Mutating a minibinder against the flagellar protein FliT

The binder covers a helical surface of FliT, a flagellar protein from Burkholderiaceae, where nonpolar side chains lie among charged and polar ones. It is a 74-residue minibinder that meets this surface mainly with its first two helices. Every structure and outcome here comes from computational prediction, and binding has not been measured.

Target sequence: MNLKAEYFARYEALAAVSGRMLSAARGADWSALPELQDEFLRLVHGLKEADPGVALDESDLGRKLGLIRRILADDAAIRDLASPEVARLSALFEARRSTKVLTDLYRARG

Starting binder sequence: MPLEEIFASRVVLVFLLLDDDDEEAEELLREVLESAGKNPEYAEALAEAIDEFGPDGDETLSRVKEIIREFLES

Folding the sequences together gives this model.
């Protein structure tokens, strides 16, 4: 067990969520994207505060950049597929955002 | 637009996950911006994503915003 391996496992998880979003877009499963994006952002927030425990060497940085480039390639592909669907996707995210606000208010009170 | 904010957050969040290698992070950001194009709505979403998810340091944040602004205005 080492902290660096767990650190990179988080990057692998982020890349996996990105891949799931691309698969959803390819299958025109647009209603799946809001939850996957929430999971993506949650993982990014966790990574922002994560510490690998040691300084990353050149090999580690190359691995990190490779995973990041894969996520960005997925994003470009998703964006290309989503371009003609912009209005519908905006409506889906708007509806989810409103529901989340109400859910958060109820949880805060309870 | 919420969709543009989602895609923009990936670009900025990926940049934030790079270590203290400013030169490589800046090169990556420029490459990603070129692939994303110069959509004005995307530029606005990038600014919001950087403000919410961007680097914590004022100097680093200012440099990221400067790179993005120069790209979109050039």
């Amino acid at each position: 067990m080492n902290l660096k391996a767990e650190y990179f496992a988080r990057y692998e998880a982020l890349a996996a969520v990105s891949g799931r979003m691309l698969s959803a877009a390819r299958g025109a499963d647009w209603s799946a994207l809001p939850e996957l994006q929430d999971e993506f952002l949650r993982l990014v927030h966790g990574l922002k505060e994560a510490d690998p425990g040691v300084a990353l060497d050149e090999s580690d940085l190359g691995r990190k950049l490779g995973l990041i480039r894969r996520i960005l390639a997925d994003d470009a592909a998703i964006r290309d597929l989503a371009s003609p669907e912009v209005a519908r996707l905006s409506a889906l995210f708007e509806a989810r955002r409103s529901t989340k606000v109400l859910t958060d208010l109820y949880r805060a009170r309870g | 637009m919420p969709l543009e904010e989602i895609f923009a957050s990936r670009v900025v969040l990926v940049f934030l996950l790079l270590d203290d290698d400013d030169e490589e992070a800046e090169e990556l950001l420029r490459e990603v911006l070129e692939s994303a194009g110069k959509n004005p709505e995307y530029a606005e979403a990038l600014a919001e994503a950087i403000d919410e998810f961007g680097p914590d340091g004022d100097e680093t944040l200012s440099r990221v915003k400067e790179i993005i602004r120069e790209f979109l205005e050039s």

Each mutant is made from the best design so far, called the incumbent, and compared with it. Mutations carry forward only when the mutant replaces the incumbent. Mutated residues always belong to the binder, and their contact partners to the target.

1. Problem: In helix 1, Glu5 has no stable partner and Ile6 rests against target Phe93. What do p.Glu5Phe and p.Ile6Leu do together? Solution: Predicted affinity is essentially unchanged, so the incumbent stays. Leu6 still meets Phe93 and Phe5 only grazes Leu102, while binder Phe7, Leu13 and Val14 lose contact with Ala82, Val44 and Ile68, respectively. Leucine seems an adequate stand-in for isoleucine here.

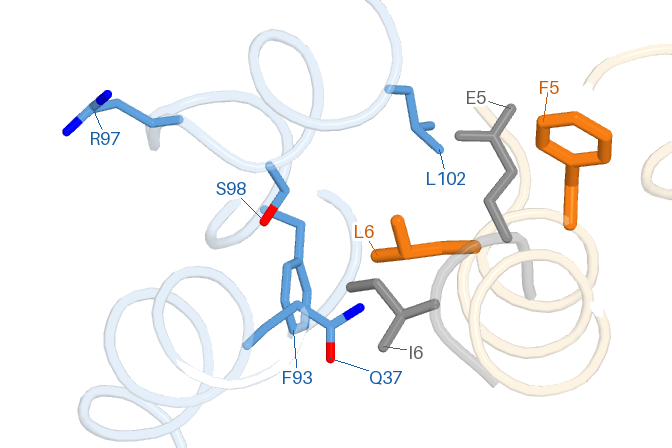
Mutations p.Glu5Phe and p.Ile6Leu, with old side chains gray, new ones orange, and target residues, including Phe93 and Leu102, blue. These views use one predicted model apiece and draw its polar contacts as dashes; the text goes by what most predictions agree on, which may be fewer bonds.

2. Problem: On helix 1, Arg10 lies against target Met21, Gln37, Phe40 and Asp75, and Leu13 against Leu41 and Val44. How does a mutant with p.Arg10Tyr and p.Leu13Trp fare? Solution: It ranks lower. It cannot be placed reliably on FliT, so its contacts are unknown. The bulky rings may fit poorly, or the positive charge near Asp75 may be missed.

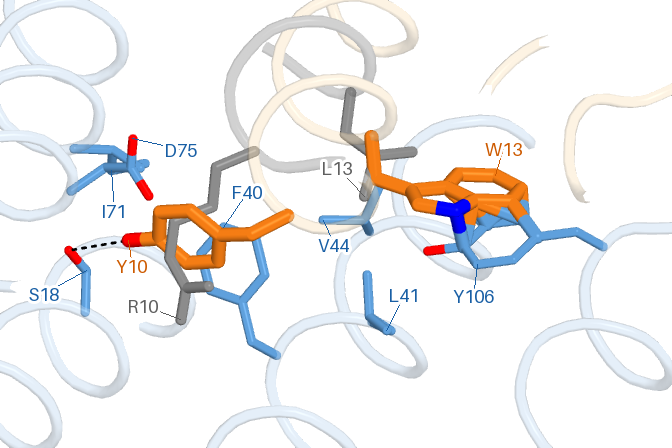
Mutations p.Arg10Tyr and p.Leu13Trp with target Phe40, Leu41, Val44 and Asp75.

3. Problem: Loop residue Asp19 brushes target Lys64, and Glu24 in helix 2 leans on Leu65. What follows from p.Asp19Asn with p.Glu24Asp? Solution: The pair is expected to reduce affinity. No dependable binding arrangement emerges. Removing a charge near Lys64 or shortening the reach toward Leu65 could be responsible.

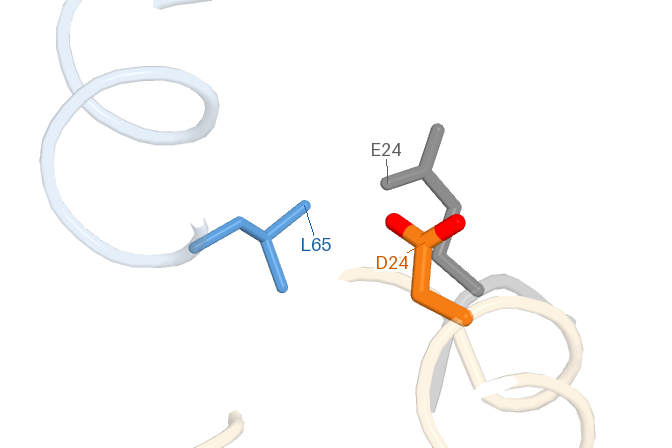
Mutation p.Glu24Asp with target Leu65.

4. Problem: Ser9 in helix 1 makes only glancing contact with target Gln37. What is the effect of p.Ser9Glu? Solution: Predicted affinity is higher, and this mutant becomes the incumbent. Glu9 forms a salt bridge with target Arg109. The longer, negatively charged side chain probably helps by reaching a partner that serine cannot.

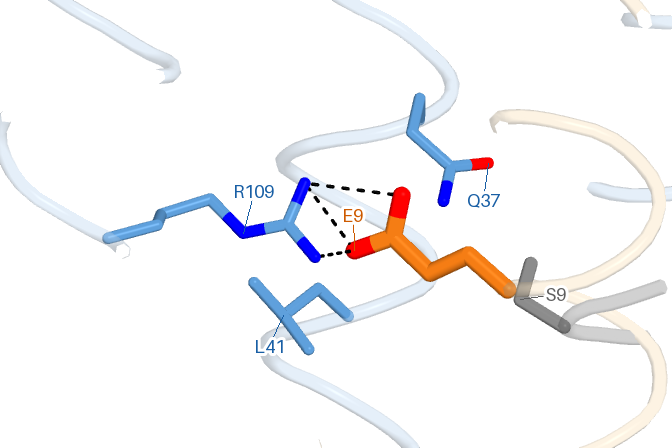
Mutation p.Ser9Glu with target Gln37, Leu41 and Arg109.

5. Problem: Tyr42 in helix 3 lies against target Arg79. Where does p.Tyr42Phe leave the design? Solution: The mutant is a poorer predicted binder. Phe42 keeps the Arg79 contact, and binder Asp19 gains a salt bridge to Lys64. The tyrosine hydroxyl appears useful, but these contacts do not explain why.

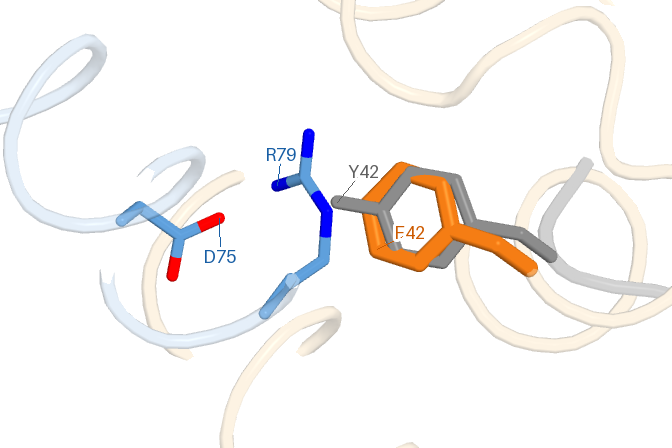
Mutation p.Tyr42Phe with target Asp75 and Arg79.

6. Problem: Glu4 in helix 1 has no lasting contact, while Tyr42 meets target Arg79. How do p.Glu4Arg and p.Tyr42Arg affect the ranking? Solution: The mutant ranks far lower. Arg4 finds no steady partner, and Arg42 keeps Arg79 while forming a salt bridge to Asp80. However, the binder shifts, and its Arg10, Val11 and Val14 lose their packing against Gln37, Leu72 and Ile68, respectively. Those losses along helix 1 plausibly outweigh the new charge pair.

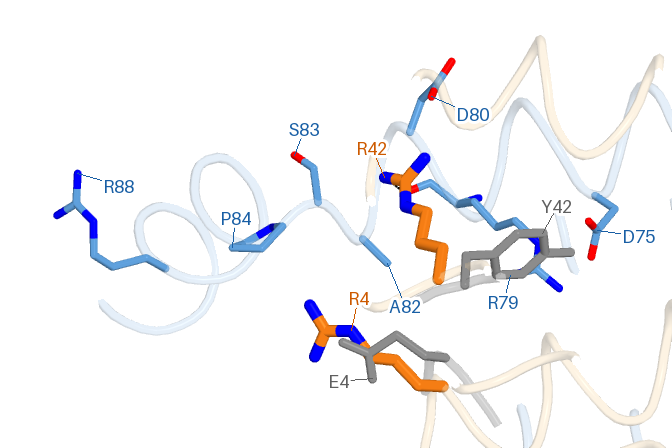
Mutations p.Glu4Arg and p.Tyr42Arg with target Arg79, Asp80 and Arg88.

7. Problem: In helix 1, Phe7 covers target Ile78, Arg79 and Ala82. Arg10 contacts Met21, Gln37 and Phe40, hydrogen-bonds to Ser18 and forms a salt bridge with Asp75. What happens with p.Phe7Glu and p.Arg10Met? Solution: Predicted affinity is much lower. The complex is too uncertain for contacts to be read. Methionine cannot keep the salt bridge, and Glu7 may bring an unwelcome negative charge near Asp75.

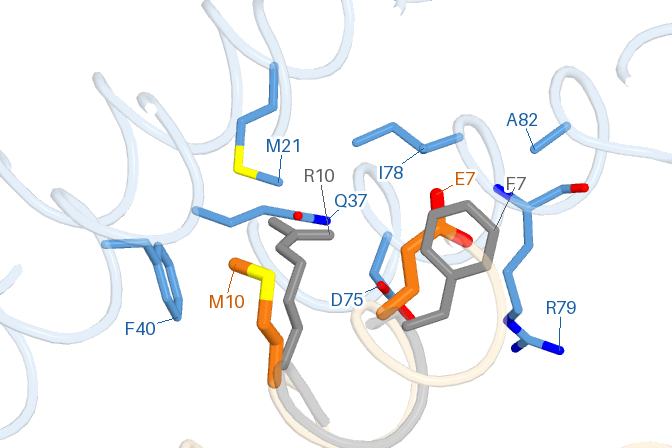
Mutations p.Phe7Glu and p.Arg10Met with target Phe40, Asp75, Ile78 and Arg79.

8. Problem: Glu52 in helix 3 just reaches target Arg109. Does p.Glu52Asp change anything? Solution: It is expected to reduce affinity. Asp52 makes a backbone hydrogen bond with Arg107, and binder Leu28 gains contact with Leu65. These additions leave the decline unexplained.

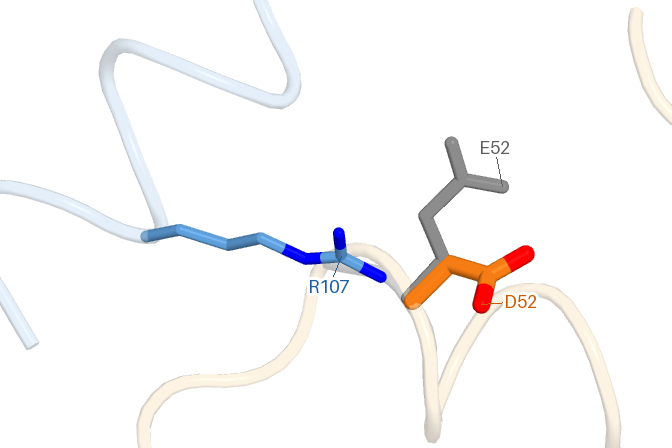
Mutation p.Glu52Asp with target Arg107.

9. Problem: In helix 2, Glu24 touches target Leu65 and forms a salt bridge with Arg69, while Leu28 sits against Arg69 and Leu72. What comes of p.Glu24Gln with p.Leu28Asp? Solution: The result is a far poorer predicted binder. Its position on FliT is unresolved. Neutralizing Glu24 and putting a charge beside nonpolar Leu72 could both loosen helix 2 from the target.

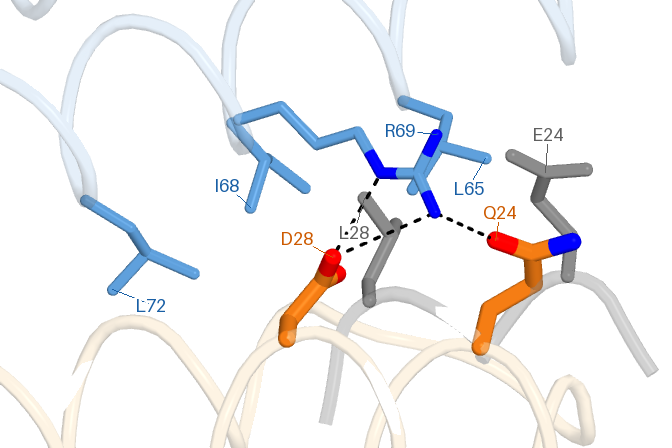
Mutations p.Glu24Gln and p.Leu28Asp with target Leu65, Arg69 and Leu72.

10. Problem: Val14 in helix 1 nestles among target Phe40, Ile68 and Leu72, and Tyr42 rests on Arg79. How does the combination of p.Val14Phe and p.Tyr42Thr rank? Solution: It ranks much lower. No trustworthy complex is obtained. Phenylalanine may overfill the space that valine occupies, but threonine also replaces a tyrosine that mutant 5 suggests is sensitive to change.

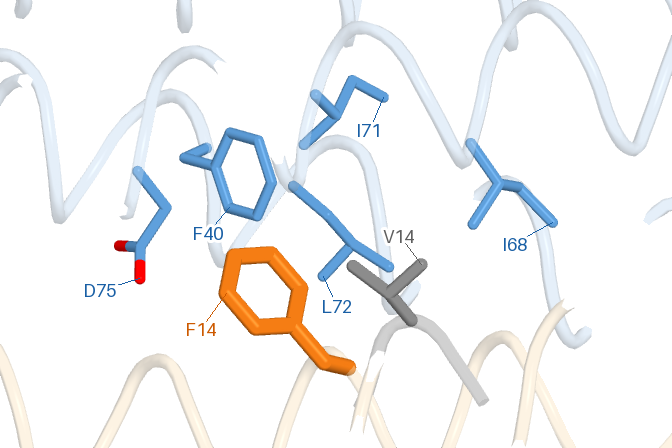
Mutation p.Val14Phe with target Phe40, Ile68 and Leu72.

11. Problem: Ala36 in helix 2 skims target Arg79, and Phe53 in helix 3 lies against Arg109. What is expected of p.Ala36Glu and p.Phe53Tyr? Solution: Together they are expected to reduce affinity sharply. The binder has no clear placement, so the cause is uncertain. A larger, acidic residue near target Asp80 may be unfavorable, though the added hydroxyl at position 53 could also matter.

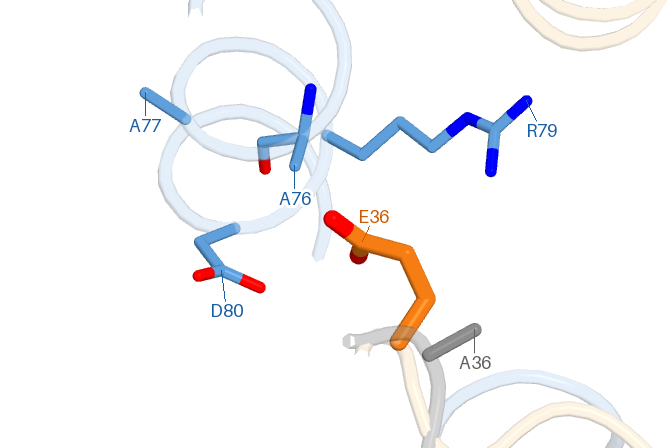
Mutation p.Ala36Glu with target Ala76, Arg79 and Asp80.

12. Problem: Leu13 contacts target Phe40, Leu41 and Val44, and Glu31 in helix 2 forms a salt bridge with Arg69. What do p.Leu13Val and p.Glu31Leu bring? Solution: Predicted affinity is far lower. The prediction settles on no reliable arrangement. Valine has less reach and suits helices less well than leucine, and Leu31 cannot form a salt bridge, so either mutation may contribute.

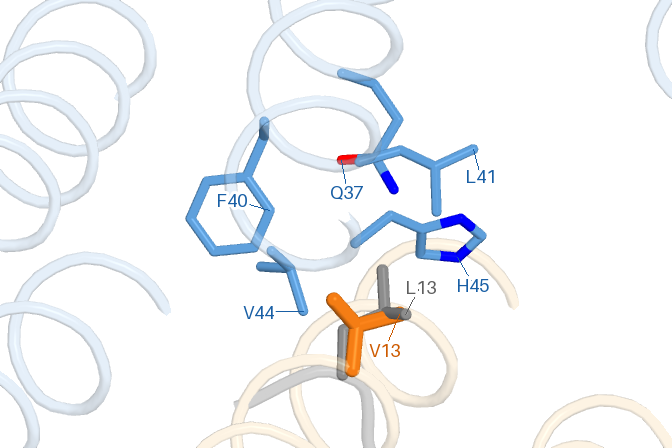
Mutation p.Leu13Val with target Phe40, Leu41 and Val44.

13. Problem: Met1, at the start of the binder chain, has no regular partner, and Phe7 lies over target Ile78, Arg79 and Ala82. How does a mutant with p.Met1Pro and p.Phe7Ser compare? Solution: It is a better predicted binder, and both mutations join Glu9 in the incumbent. Ser7 hydrogen-bonds to Asp75 and Arg79 while staying packed against the latter. Binder Leu3 gains contact with Arg79 and Ala82, and binder Ile6 gains a backbone hydrogen bond with Gln37. Since Pro1 remains unengaged, a small polar residue suiting this charged spot is the likelier explanation, although neither mutation is tested alone.

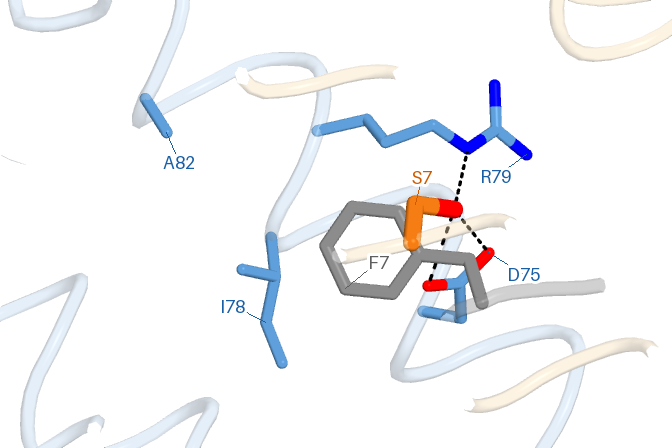
Mutation p.Phe7Ser with target Asp75, Ile78, Arg79 and Ala82.

14. Problem: Glu31 pairs with target Arg69, and Glu52 now lightly touches Thr99. What results from p.Glu31Phe and p.Glu52Ser? Solution: This mutant ranks far lower than the incumbent. Phe31 settles against Leu72 and Ala73, and Ser52 has no stable contact. Binder Leu17 gains Val44, while binder Leu3 loses Arg79. The added nonpolar contact may be a poor trade for the salt bridge, though position 52 is also sensitive in mutant 8.

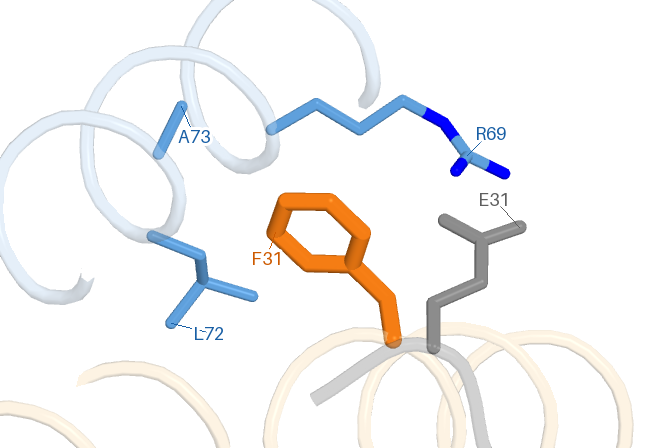
Mutation p.Glu31Phe with target Arg69, Leu72 and Ala73.

15. Problem: Tyr42 still meets target Arg79, and loop residue Asp56 has no persistent contact. What happens when p.Tyr42Phe is combined with p.Asp56Glu? Solution: Predicted affinity is lower. Phe42 retains Arg79 and Glu56 stays unengaged, but the binder moves. Its Ile6 gains packing with Gln37 and its Asp19 a salt bridge to Lys64, while its Leu3 leaves Arg79 and Val86 and its Leu16 loses a backbone hydrogen bond with Lys48. The echo of mutant 5 points to the missing hydroxyl.

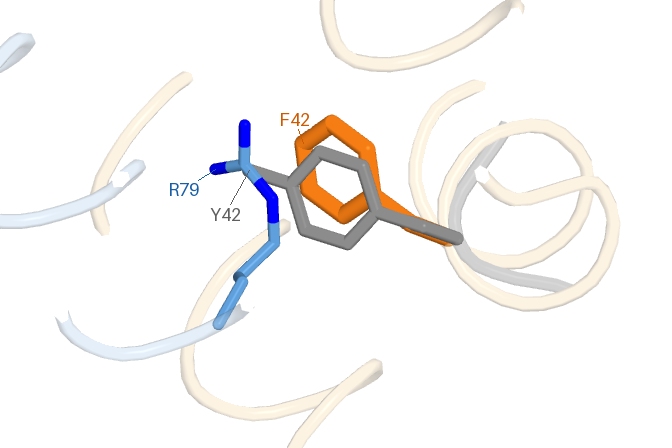
Mutation p.Tyr42Phe with target Arg79.

16. Problem: Arg10 contacts target Met21, Gln37 and Phe40, with a hydrogen bond to Gln37 and a salt bridge to Asp75. Further along helix 1, Leu17 touches Tyr11, Leu47 and Lys48 and makes a backbone hydrogen bond with Lys64. How do p.Arg10Lys and p.Leu17Arg fare? Solution: They give a much poorer predicted binder. Lys10 keeps Met21 and Phe40 and hydrogen-bonds to Ser18, but loses Gln37 and Asp75. Arg17 keeps the leucine's partners and adds a hydrogen bond to the Val44 backbone. The binder shifts, its Leu3 leaving Arg79 and Val86 and its Ile6 packing against Gln37 instead of Phe93. Lysine probably cannot reproduce arginine's polar network, and a charge may be costly in the largely nonpolar site around position 17.

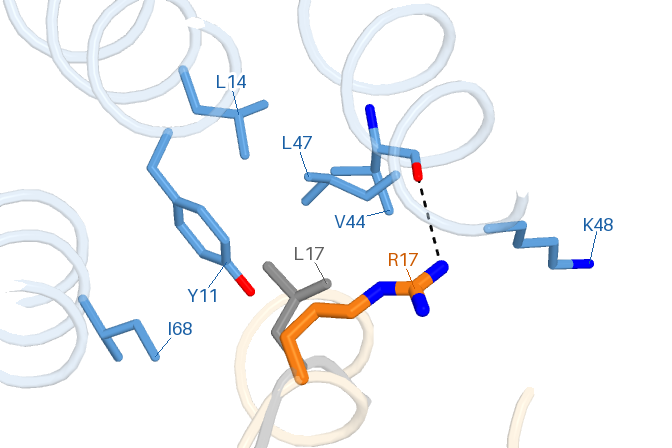
Mutation p.Leu17Arg with target Tyr11, Val44, Leu47 and Lys48.

17. Problem: Ser7 hydrogen-bonds to target Asp75 and Arg79, and Ser35 in helix 2 also hydrogen-bonds to Arg79. What is the effect of p.Ser7Trp with p.Ser35Tyr? Solution: The pair is expected to reduce affinity greatly. No binding position can be assigned with confidence. The large rings may crowd Arg79 and disrupt the bonds that the serines supply.

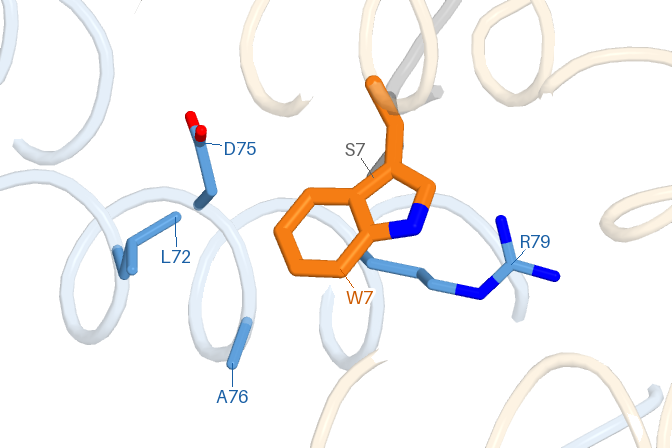
Mutation p.Ser7Trp with target Leu72, Asp75, Ala76 and Arg79.

18. Problem: Ile6 rests on target Phe93 and makes a backbone hydrogen bond with Gln37, while Asp56 lacks a steady partner. Where do p.Ile6Ala and p.Asp56Glu place the design? Solution: It ranks higher and becomes the incumbent. Ala6 keeps the backbone bond but gives up Phe93, Glu56 remains unengaged, and binder Leu3 loses Arg79 and Val86. The contacts do not account for the gain, and neither mutation can be credited separately.

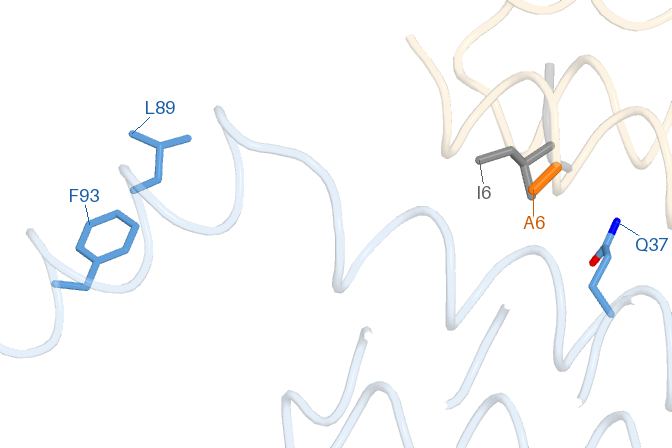
Mutation p.Ile6Ala with target Gln37, Leu89 and Phe93.

Mutant 18 is the best design overall. It carries p.Met1Pro, p.Ile6Ala, p.Phe7Ser, p.Ser9Glu and p.Asp56Glu, ranks far higher than the starting binder, and has a confidently predicted interface.

Final binder sequence: PPLEEASAERVVLVFLLLDDDDEEAEELLREVLESAGKNPEYAEALAEAIDEFGPEGDETLSRVKEIIREFLES

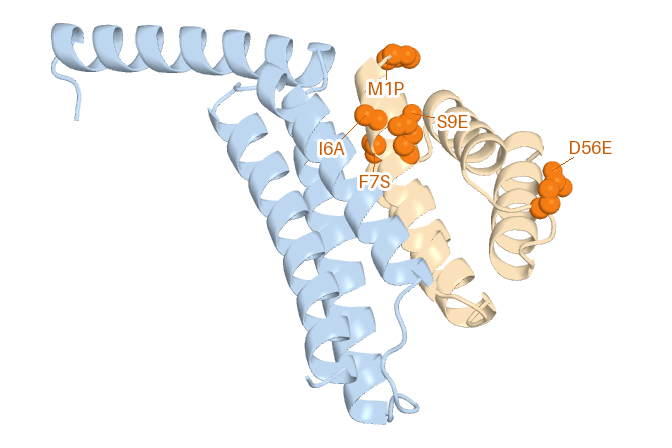
The whole final complex, with the target pale blue, the binder pale orange, and side chains that differ from the start as orange spheres.

The predictions favor a binder with a stripe of aliphatic side chains along helix 1. Binder Leu13 and Val14 cover target Phe40, Leu41, Val44, Ile68 and Leu72, and binder Leu17 lies by target Tyr11 and Leu47. Binder Val11, with Leu28 and Val32 from helix 2, completes the packing around target Leu72.

Around this stripe, they favor matched polar groups. Binder Arg10 lies against target Met21 and Phe40 while pairing with Asp75. Small hydrogen-bonding residues at binder positions 7 and 35 engage target Arg79, as does position 42, where tyrosine is preferred to phenylalanine. Glutamate is favored over serine at binder position 9, although its modelled partner changes from Arg109 to Gln37 by the final design. Binder Glu24, Glu27 and Glu31 complement target Arg69, and binder Asp19 pairs with target Lys48 and Lys64.

The predictions disfavor mutants that replace binder Arg10, put large rings at positions 7, 13, 14 or 35, add charge at 17, 28 or 36, or remove the acids facing target Arg69. These warnings come from paired mutations, so each position's share is uncertain. Even conservative changes to binder Tyr42 or Glu52 lower predicted affinity despite adding contacts, so a new contact is not enough to make a better predicted binder.